# Tuning a nanobody against a helix-turn-helix protein

The target, from an Actinomycetes helix-turn-helix domain-containing protein: MAITTSNTESPLSQGALLTPGEVAVLFRVDPKTVTRWAQAGKLSAVRTLGGHRRFHEAEVRQLLQGVPQQRVGE

The starting nanobody: QLQLVESGGGLVQAGGSMRLSCAASGFADIILIGWHRQAPGKQRELVAKIIRVDLFYDDSVKGRFTISRDNTKNTVYLQMNSLKVEDTAVYYCAALADESDELVYYWGQGTQVTVSS

Folding the sequences together gives this model.
């Protein structure tokens, strides 16, 4: 419920971050495909301090399940 | 043009069986395909899906429903056994496809399944 973390994250961040390889496993695709999706803007990515892409698990799992986008605040 | 067309729905008595079909046409790269359902007054929910060769089922249908596809991979089936009244819903075929502009779901028009007691 309440989240107190030493990491600086957006408010109410609830999910784990996935690497391109982890996303690739979930979709059963090559990691290069996941990177291509991120580069093309088809899948949202954030970057680490080292510039590596990460993906929000909640977004990825919603896409895998076909669940409509969640309402803000609900 | 991209199309998903469901068929096979209808009226069935509780305890009975029914097979749904979904014909997919025009897709270049389907990432996953499966079935969702929407009961009156409820949100659409995932029933079963195929990602490559892996099969996934909602807990409420495990052991009763079987998802499969034919050798051409153009048609996906949902075999529904031991049907219950609570399985009554509109069943939608859905596919997540990697098309030139978006990585998005495509949906069929739905087929009604009604399970009577």
């Amino acid at each position: 419920m309440a989240i107190t973390t030493s990491n600086t994250e957006s408010p109410l961040s609830q999910g784990a971050l996935l690497t391109p390889g982890e996303v690739a496993v979930l979709f059963r695709v090559d990691p290069k495909t996941v990177t291509r999706w991120a580069q093309a803007g088809k899948l949202s990515a954030v970057r680490t301090l080292g510039g590596h892409r990460r993906f929000h698990e909640a977004e990825v799992r919603q896409l895998l399940q076909g669940v409509p986008q969640q309402r803000v605040g609900e | 043009q991209l199309q998903l067309v469901e068929s096979g729905g209808g009226l069935v008595q509780a305890g009975g069986s029914m097979r749904l079909s979904c014909a997919a046409s025009g897709f270049a790269d389907i990432i996953l395909i499966g079935w969702h359902r929407q009961a009156p007054g409820k949100q659409r929910e995932l029933v079963a899906k195929i990602i490559r060769v892996d099969l996934f089922y909602d807990d409420s249908v495990k052991g009763r429903f079987t998802i499969s596809r034919d050798n051409t991979k153009n048609t996906v089936y949902l075999q529904m056994n031991s049907l219950k009244v609570e399985d009554t819903a509109v069943y939608y075929c859905a596919a997540l496809a990697d098309e030139s502009d978006e990585l998005v779901y495509y949906w069929g028009q739905g087929t009604q399944v009604t399970v009577s007691s």

Residues are numbered sequentially along each chain, not by an antibody scheme. All structures and outcomes here are computed, and none comes from an assay.

## The site

The target offers hydrophobic side chains on its helices (Phe27, Trp37, Leu63 and Leu64), two positive loop residues (Arg28 and Lys42), and accessible backbone from Leu63 to Gly66.

The nanobody's CDR1 loop rests on the hydrophobic patch, and its CDR2 gathers around target Arg28. CDR3 spans from target Trp37 and Lys42 to the backbone stretch. Each mutant is compared with the parent sequence, the best design so far.

## Asp98→Val

Does predicted binding go down after Asp98→Val? Yes, sharply. In CDR3, Asp98 forms a salt bridge with target Lys42 and both packs against and hydrogen-bonds to target Trp37. Valine can make neither polar interaction, which may be why the mutant has no reliable pose.

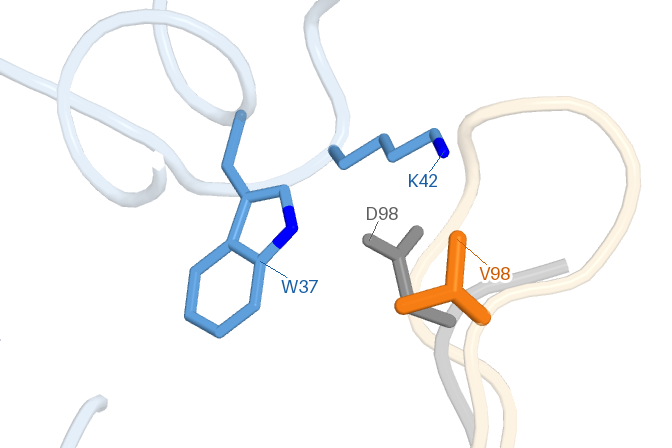
Asp98→Val laid onto the parent's pose near target Trp37 and Lys42, with the old side chain gray, the new one orange and target residues blue. Only one of the repeated predictions is pictured each time, with dashes for its possible hydrogen bonds; the description keeps to bonds found in a majority of the models.

## Ile31→Val + Leu32→Met

Keep or cut Ile31→Val + Leu32→Met? Cut; predicted binding worsens. In CDR1, Ile31 lies against target Phe27 and Trp37, and Leu32 against target Leu64. Smaller valine and flexible methionine may fit less snugly, but the mutant's placement is uncertain and either could be responsible.

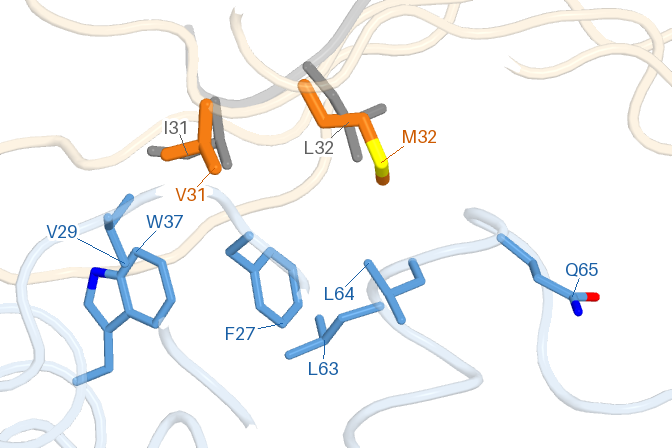
Ile31→Val + Leu32→Met, with target residues including Phe27, Trp37 and Leu64.

## Glu99→Gln + Leu103→Trp

True or false: Glu99→Gln + Leu103→Trp changes little? False; modelled binding deteriorates badly. In CDR3, Glu99's backbone hydrogen-bonds to target Lys42, while Leu103 nestles against target Trp37 and Lys42. Tryptophan might crowd that space, though with two changes and no dependable pose, this is conjecture.

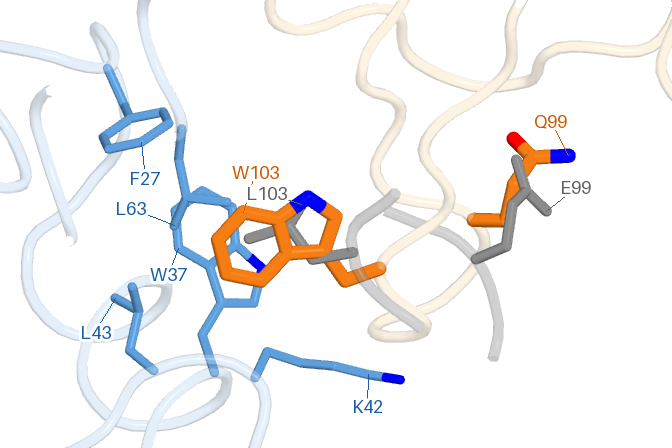
Glu99→Gln + Leu103→Trp, with target residues including Trp37, Lys42 and Leu63.

## Asp54→Tyr + Leu103→Phe

Is binding expected to fall with Asp54→Tyr + Leu103→Phe? Yes, it falls. Tyrosine removes the charge that CDR2's Asp54 pairs with target Arg28, and phenylalanine adds bulk where Leu103 meets target Trp37. Either could hurt, and the new contacts cannot be placed with confidence.

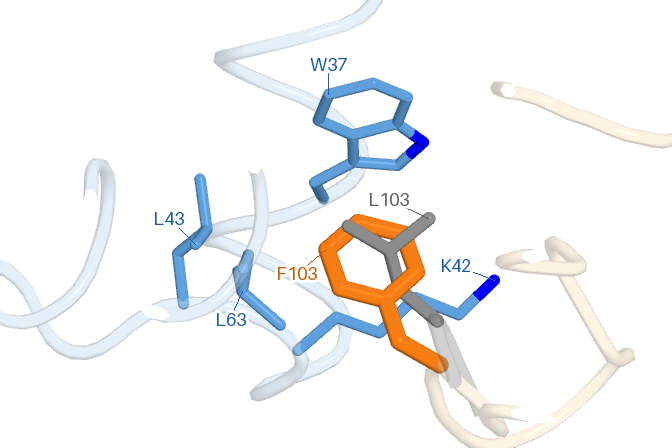
Leu103→Phe with target Trp37, Lys42, Leu43 and Leu63.

## Ile51→Glu

What is the call on Ile51→Glu? Cut; computed binding is far worse. Ile51 in CDR2 leans on target Arg28. An acid near arginine sounds attractive, yet no convincing complex emerges, suggesting that this position needs nonpolar packing more than a charge.

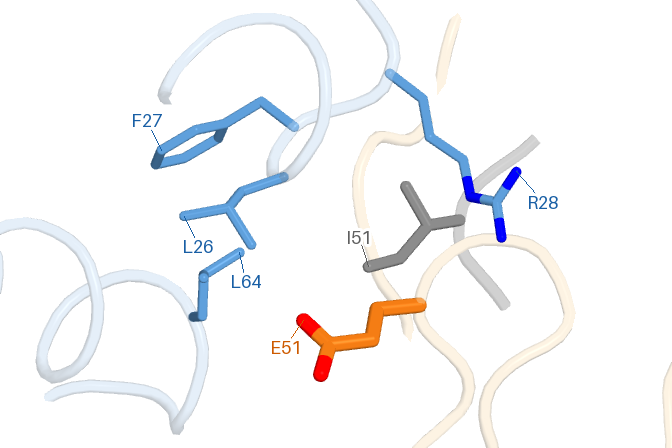
Ile51→Glu with target Leu26, Phe27, Arg28 and Leu64.

## Ile31→Tyr + Ser100→Tyr

Is it true that Ile31→Tyr + Ser100→Tyr hardly matters? No; predicted binding drops steeply. Ile31 fits against target Phe27 and Trp37, whereas Ser100 in CDR3 only grazes target Lys42. Tyrosine may be too large for position 31, but the pose is unresolved and the two effects cannot be separated.

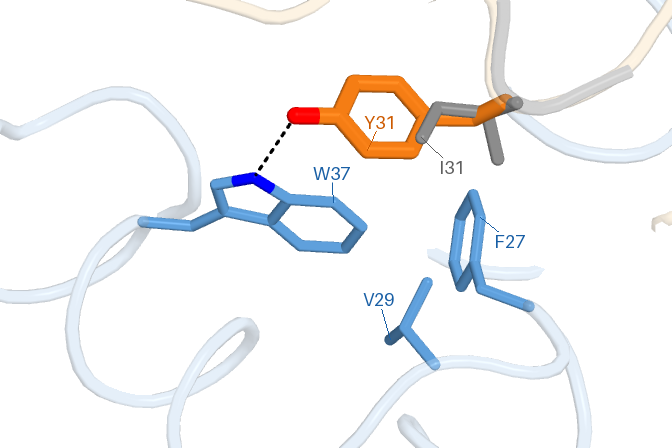
Ile31→Tyr with target Phe27, Val29 and Trp37.

## Asp54→Asn + Glu99→Ile

Does modelled binding decline after Asp54→Asn + Glu99→Ile? Yes, it declines. Neutral asparagine cannot keep the salt bridge to target Arg28, and branched isoleucine might disturb the backbone that bonds to target Lys42. Without a trustworthy pose, both explanations stay open.

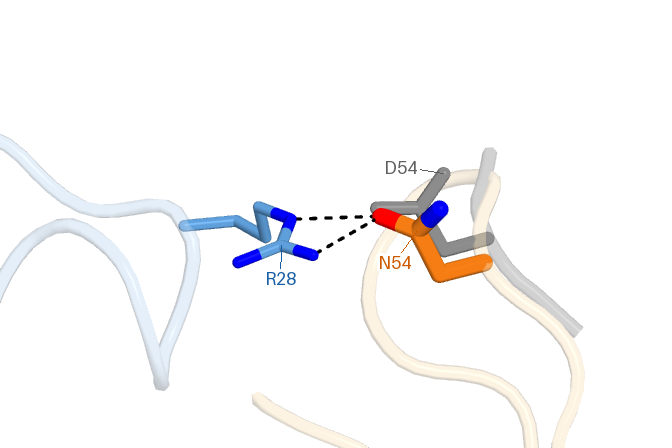
Asp54→Asn with target Arg28.

## Asp54→Gln + Asp98→Met

Should Asp54→Gln + Asp98→Met stay or go? Go; predicted binding is much weaker. The pair removes the acids that bridge to target Arg28 and Lys42, and no clear binding mode remains. Losing both charge pairs is a plausible cause.

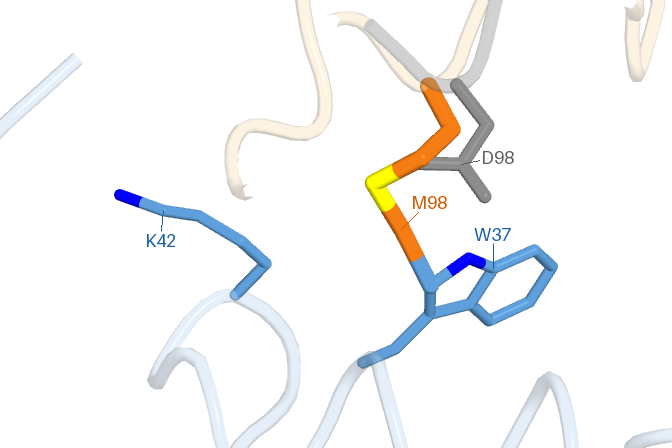
Asp98→Met with target Trp37 and Lys42.

## Tyr105→Trp

True or false: Tyr105→Trp makes little difference? False; predicted binding improves. Tyr105 in CDR3 hydrogen-bonds to the backbone of target Leu63, Leu64 and Gly66, and touches target Leu63 and Gly66. Tryptophan keeps only the bond to target Leu63 and lies against target Gln65 and Gly66. Its broader ring may cover this stretch well enough to outweigh the lost bonds. Trp105 joins the parent sequence.

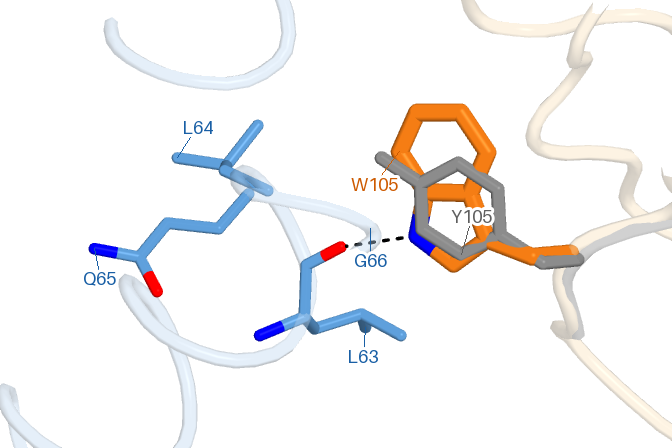
Tyr105→Trp with target Leu63, Leu64, Gln65 and Gly66.

## Leu32→Ile

Does computed binding go down with Leu32→Ile? No, it goes up. In the current parent, Leu32 only brushes target Leu64. Isoleucine packs against both target Leu64 and Phe27, and the nanobody's Ile51 now reaches that phenylalanine too. Branching closer to the backbone seems to suit this patch, and Ile32 is carried forward.

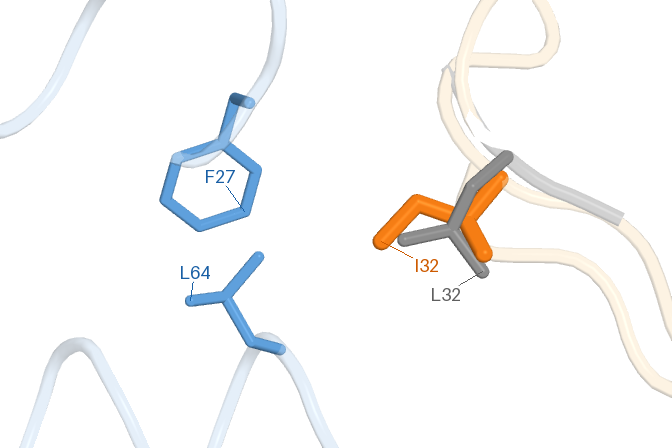
Leu32→Ile with target Phe27 and Leu64.

## Trp105→Ile

Keep or cut Trp105→Ile? Cut; modelled binding worsens greatly. Isoleucine touches target Leu63 but loses the hydrogen bond to its backbone and the contact with target Gly66. The nanobody's Glu99 also loses its bond to target Lys42. Hydrophobicity alone is apparently not enough here.

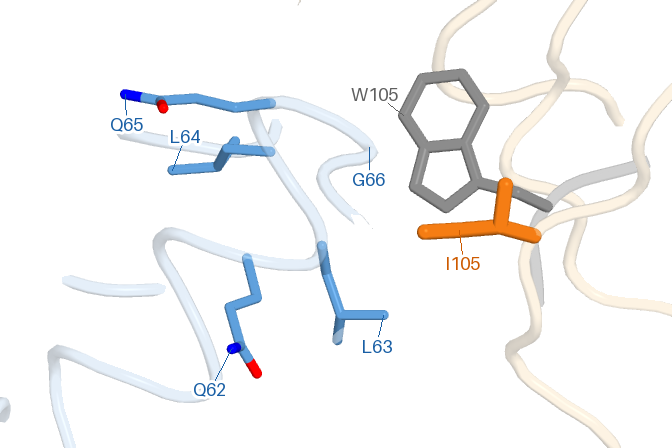
Trp105→Ile with target Gln62 through Gly66.

## Glu99→Tyr + Trp105→Ser

True or false: Glu99→Tyr + Trp105→Ser is close to neutral? False; expected binding falls a long way, and the pose becomes uncertain. Serine lacks the ring that covers target Gly66, a likely cost, although tyrosine may also upset position 99's backbone bond to target Lys42.

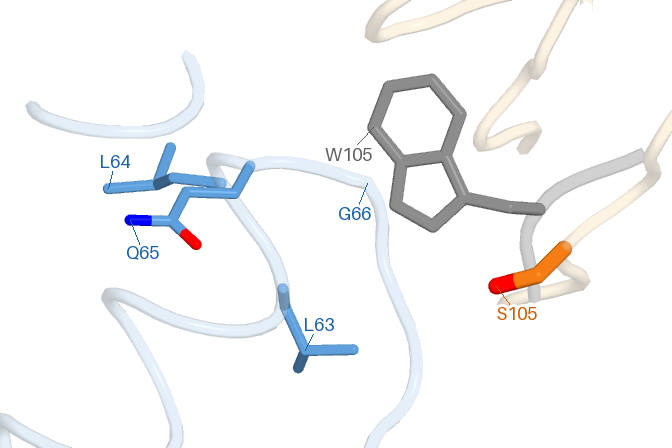
Trp105→Ser with target Leu63 through Gly66.

## Glu99→Ile

Does Glu99→Ile alone lower predicted binding? Yes, it does. The backbone hydrogen bond to target Lys42 disappears, and isoleucine finds no lasting contact of its own. A side chain can matter even when the backbone makes the bond, perhaps by shaping the loop or supplying nearby charge.

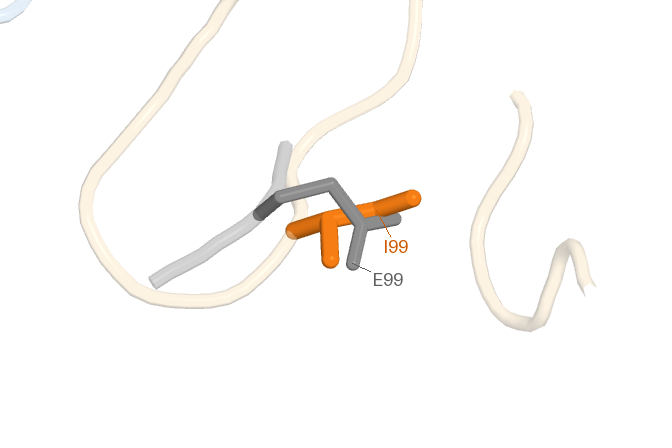
Glu99→Ile, with no target residue close enough to draw.

## Asp101→Glu

Keep, cut or indifferent on Asp101→Glu? Indifferent; computed binding is about flat, so the parent sequence stands. Both acids merely skim target Lys42 from CDR3, so the extra length probably has little to act on.

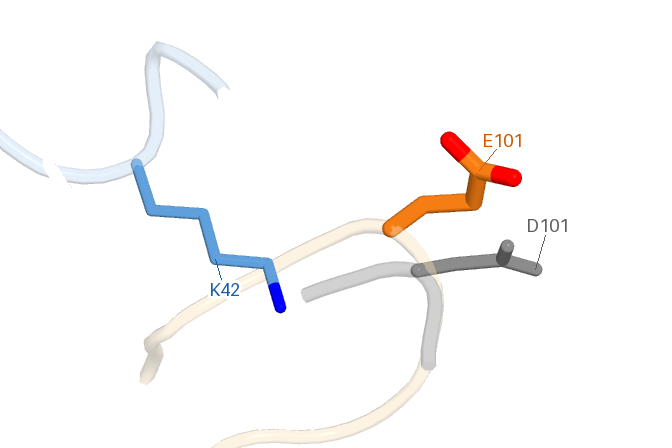
Asp101→Glu with target Lys42.

## Asp54→Ser + Glu102→Ser

True or false: Asp54→Ser + Glu102→Ser changes predicted binding very little? True, and the pair is not adopted. Ser54 replaces the salt bridge to target Arg28 with a hydrogen bond, while position 102 in CDR3 stays at the fringe of target Lys42. The nanobody's Arg44 and Trp107 also gain contact with target Pro68. Together, the new interactions may offset the lost charge pair.

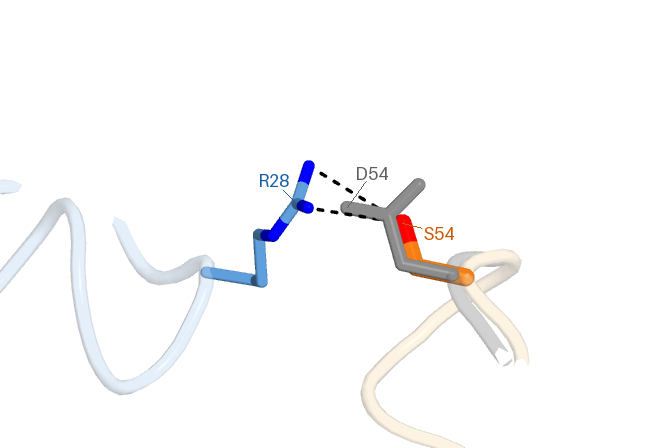
Asp54→Ser with target Arg28.

## Asp54→Leu

Does modelled binding weaken after Asp54→Leu? Yes, it weakens. Leucine rests against target Arg28 but offers neither a salt bridge nor a hydrogen bond, suggesting that the arginine prefers a polar partner at this position.

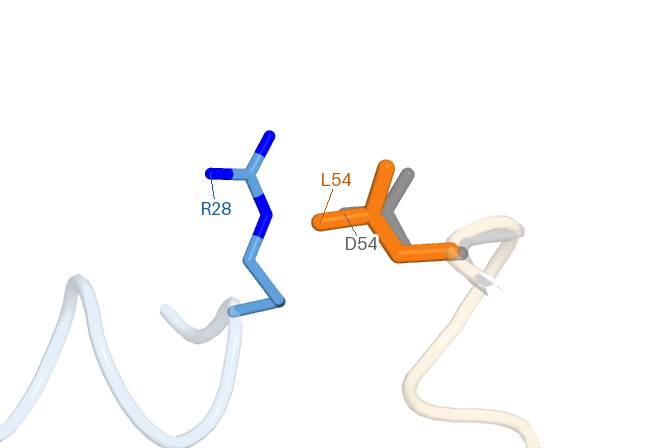
Asp54→Leu with target Arg28.

## Arg52→Gly + Glu102→Ser

What is the call on Arg52→Gly + Glu102→Ser? Keep; predicted binding improves, and both enter the parent sequence. Arg52 in CDR2 presses against target Arg28, which glycine scarcely reaches. Position 102 has only a glancing contact with target Lys42 before and after. The contacts do not explain the gain. Relief of repulsion between the arginines is possible, but neither substitution is tested alone.

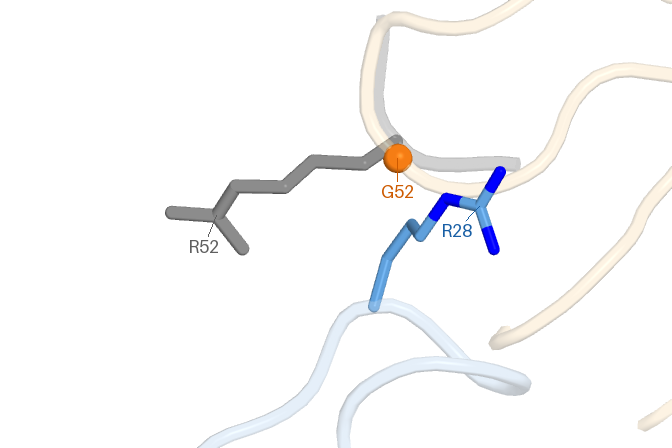
Arg52→Gly with target Arg28.

## What this target wants

The best design carries Leu32→Ile + Arg52→Gly + Glu102→Ser + Tyr105→Trp. It has a confidently modelled interface and is predicted to bind far better than the start.

Its sequence: QLQLVESGGGLVQAGGSMRLSCAASGFADIIIIGWHRQAPGKQRELVAKIIGVDLFYDDSVKGRFTISRDNTKNTVYLQMNSLKVEDTAVYYCAALADESDSLVWYWGQGTQVTVSS

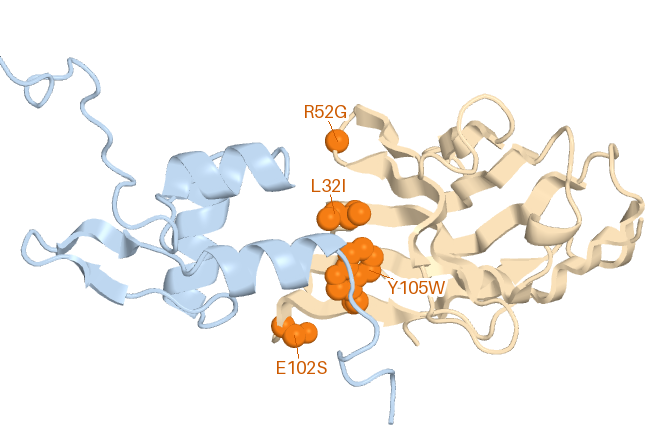
The final complex, with the target pale blue, the nanobody pale orange and side chains that differ from the start as orange spheres.

The predictions favor branched aliphatic side chains over the hydrophobic patch, with the nanobody's Ile31, Ile32, Ile51 and Leu96 around target Phe27, and its Leu103 against target Trp37. Along the target's backbone stretch, they favor a broad ring that can donate a hydrogen bond, best supplied by Trp105. Nearby, framework His36 bonds to the backbone of target Gln65.

For the polar contacts, they favor Asp98, which engages target Trp37 and Lys42 together, with Glu99 beside it. Position 54 appears to want a polar partner for target Arg28, either aspartate or possibly serine. The nanobody's positions 52, 101 and 102 have room for change.

The substitutions to avoid, on these predictions, are hydrophobic replacements at nanobody positions 54, 98 and 99, an acid at 51, and loss of the ring at 105. Aromatics at 31 and 103 also look risky, though they appear only alongside other changes.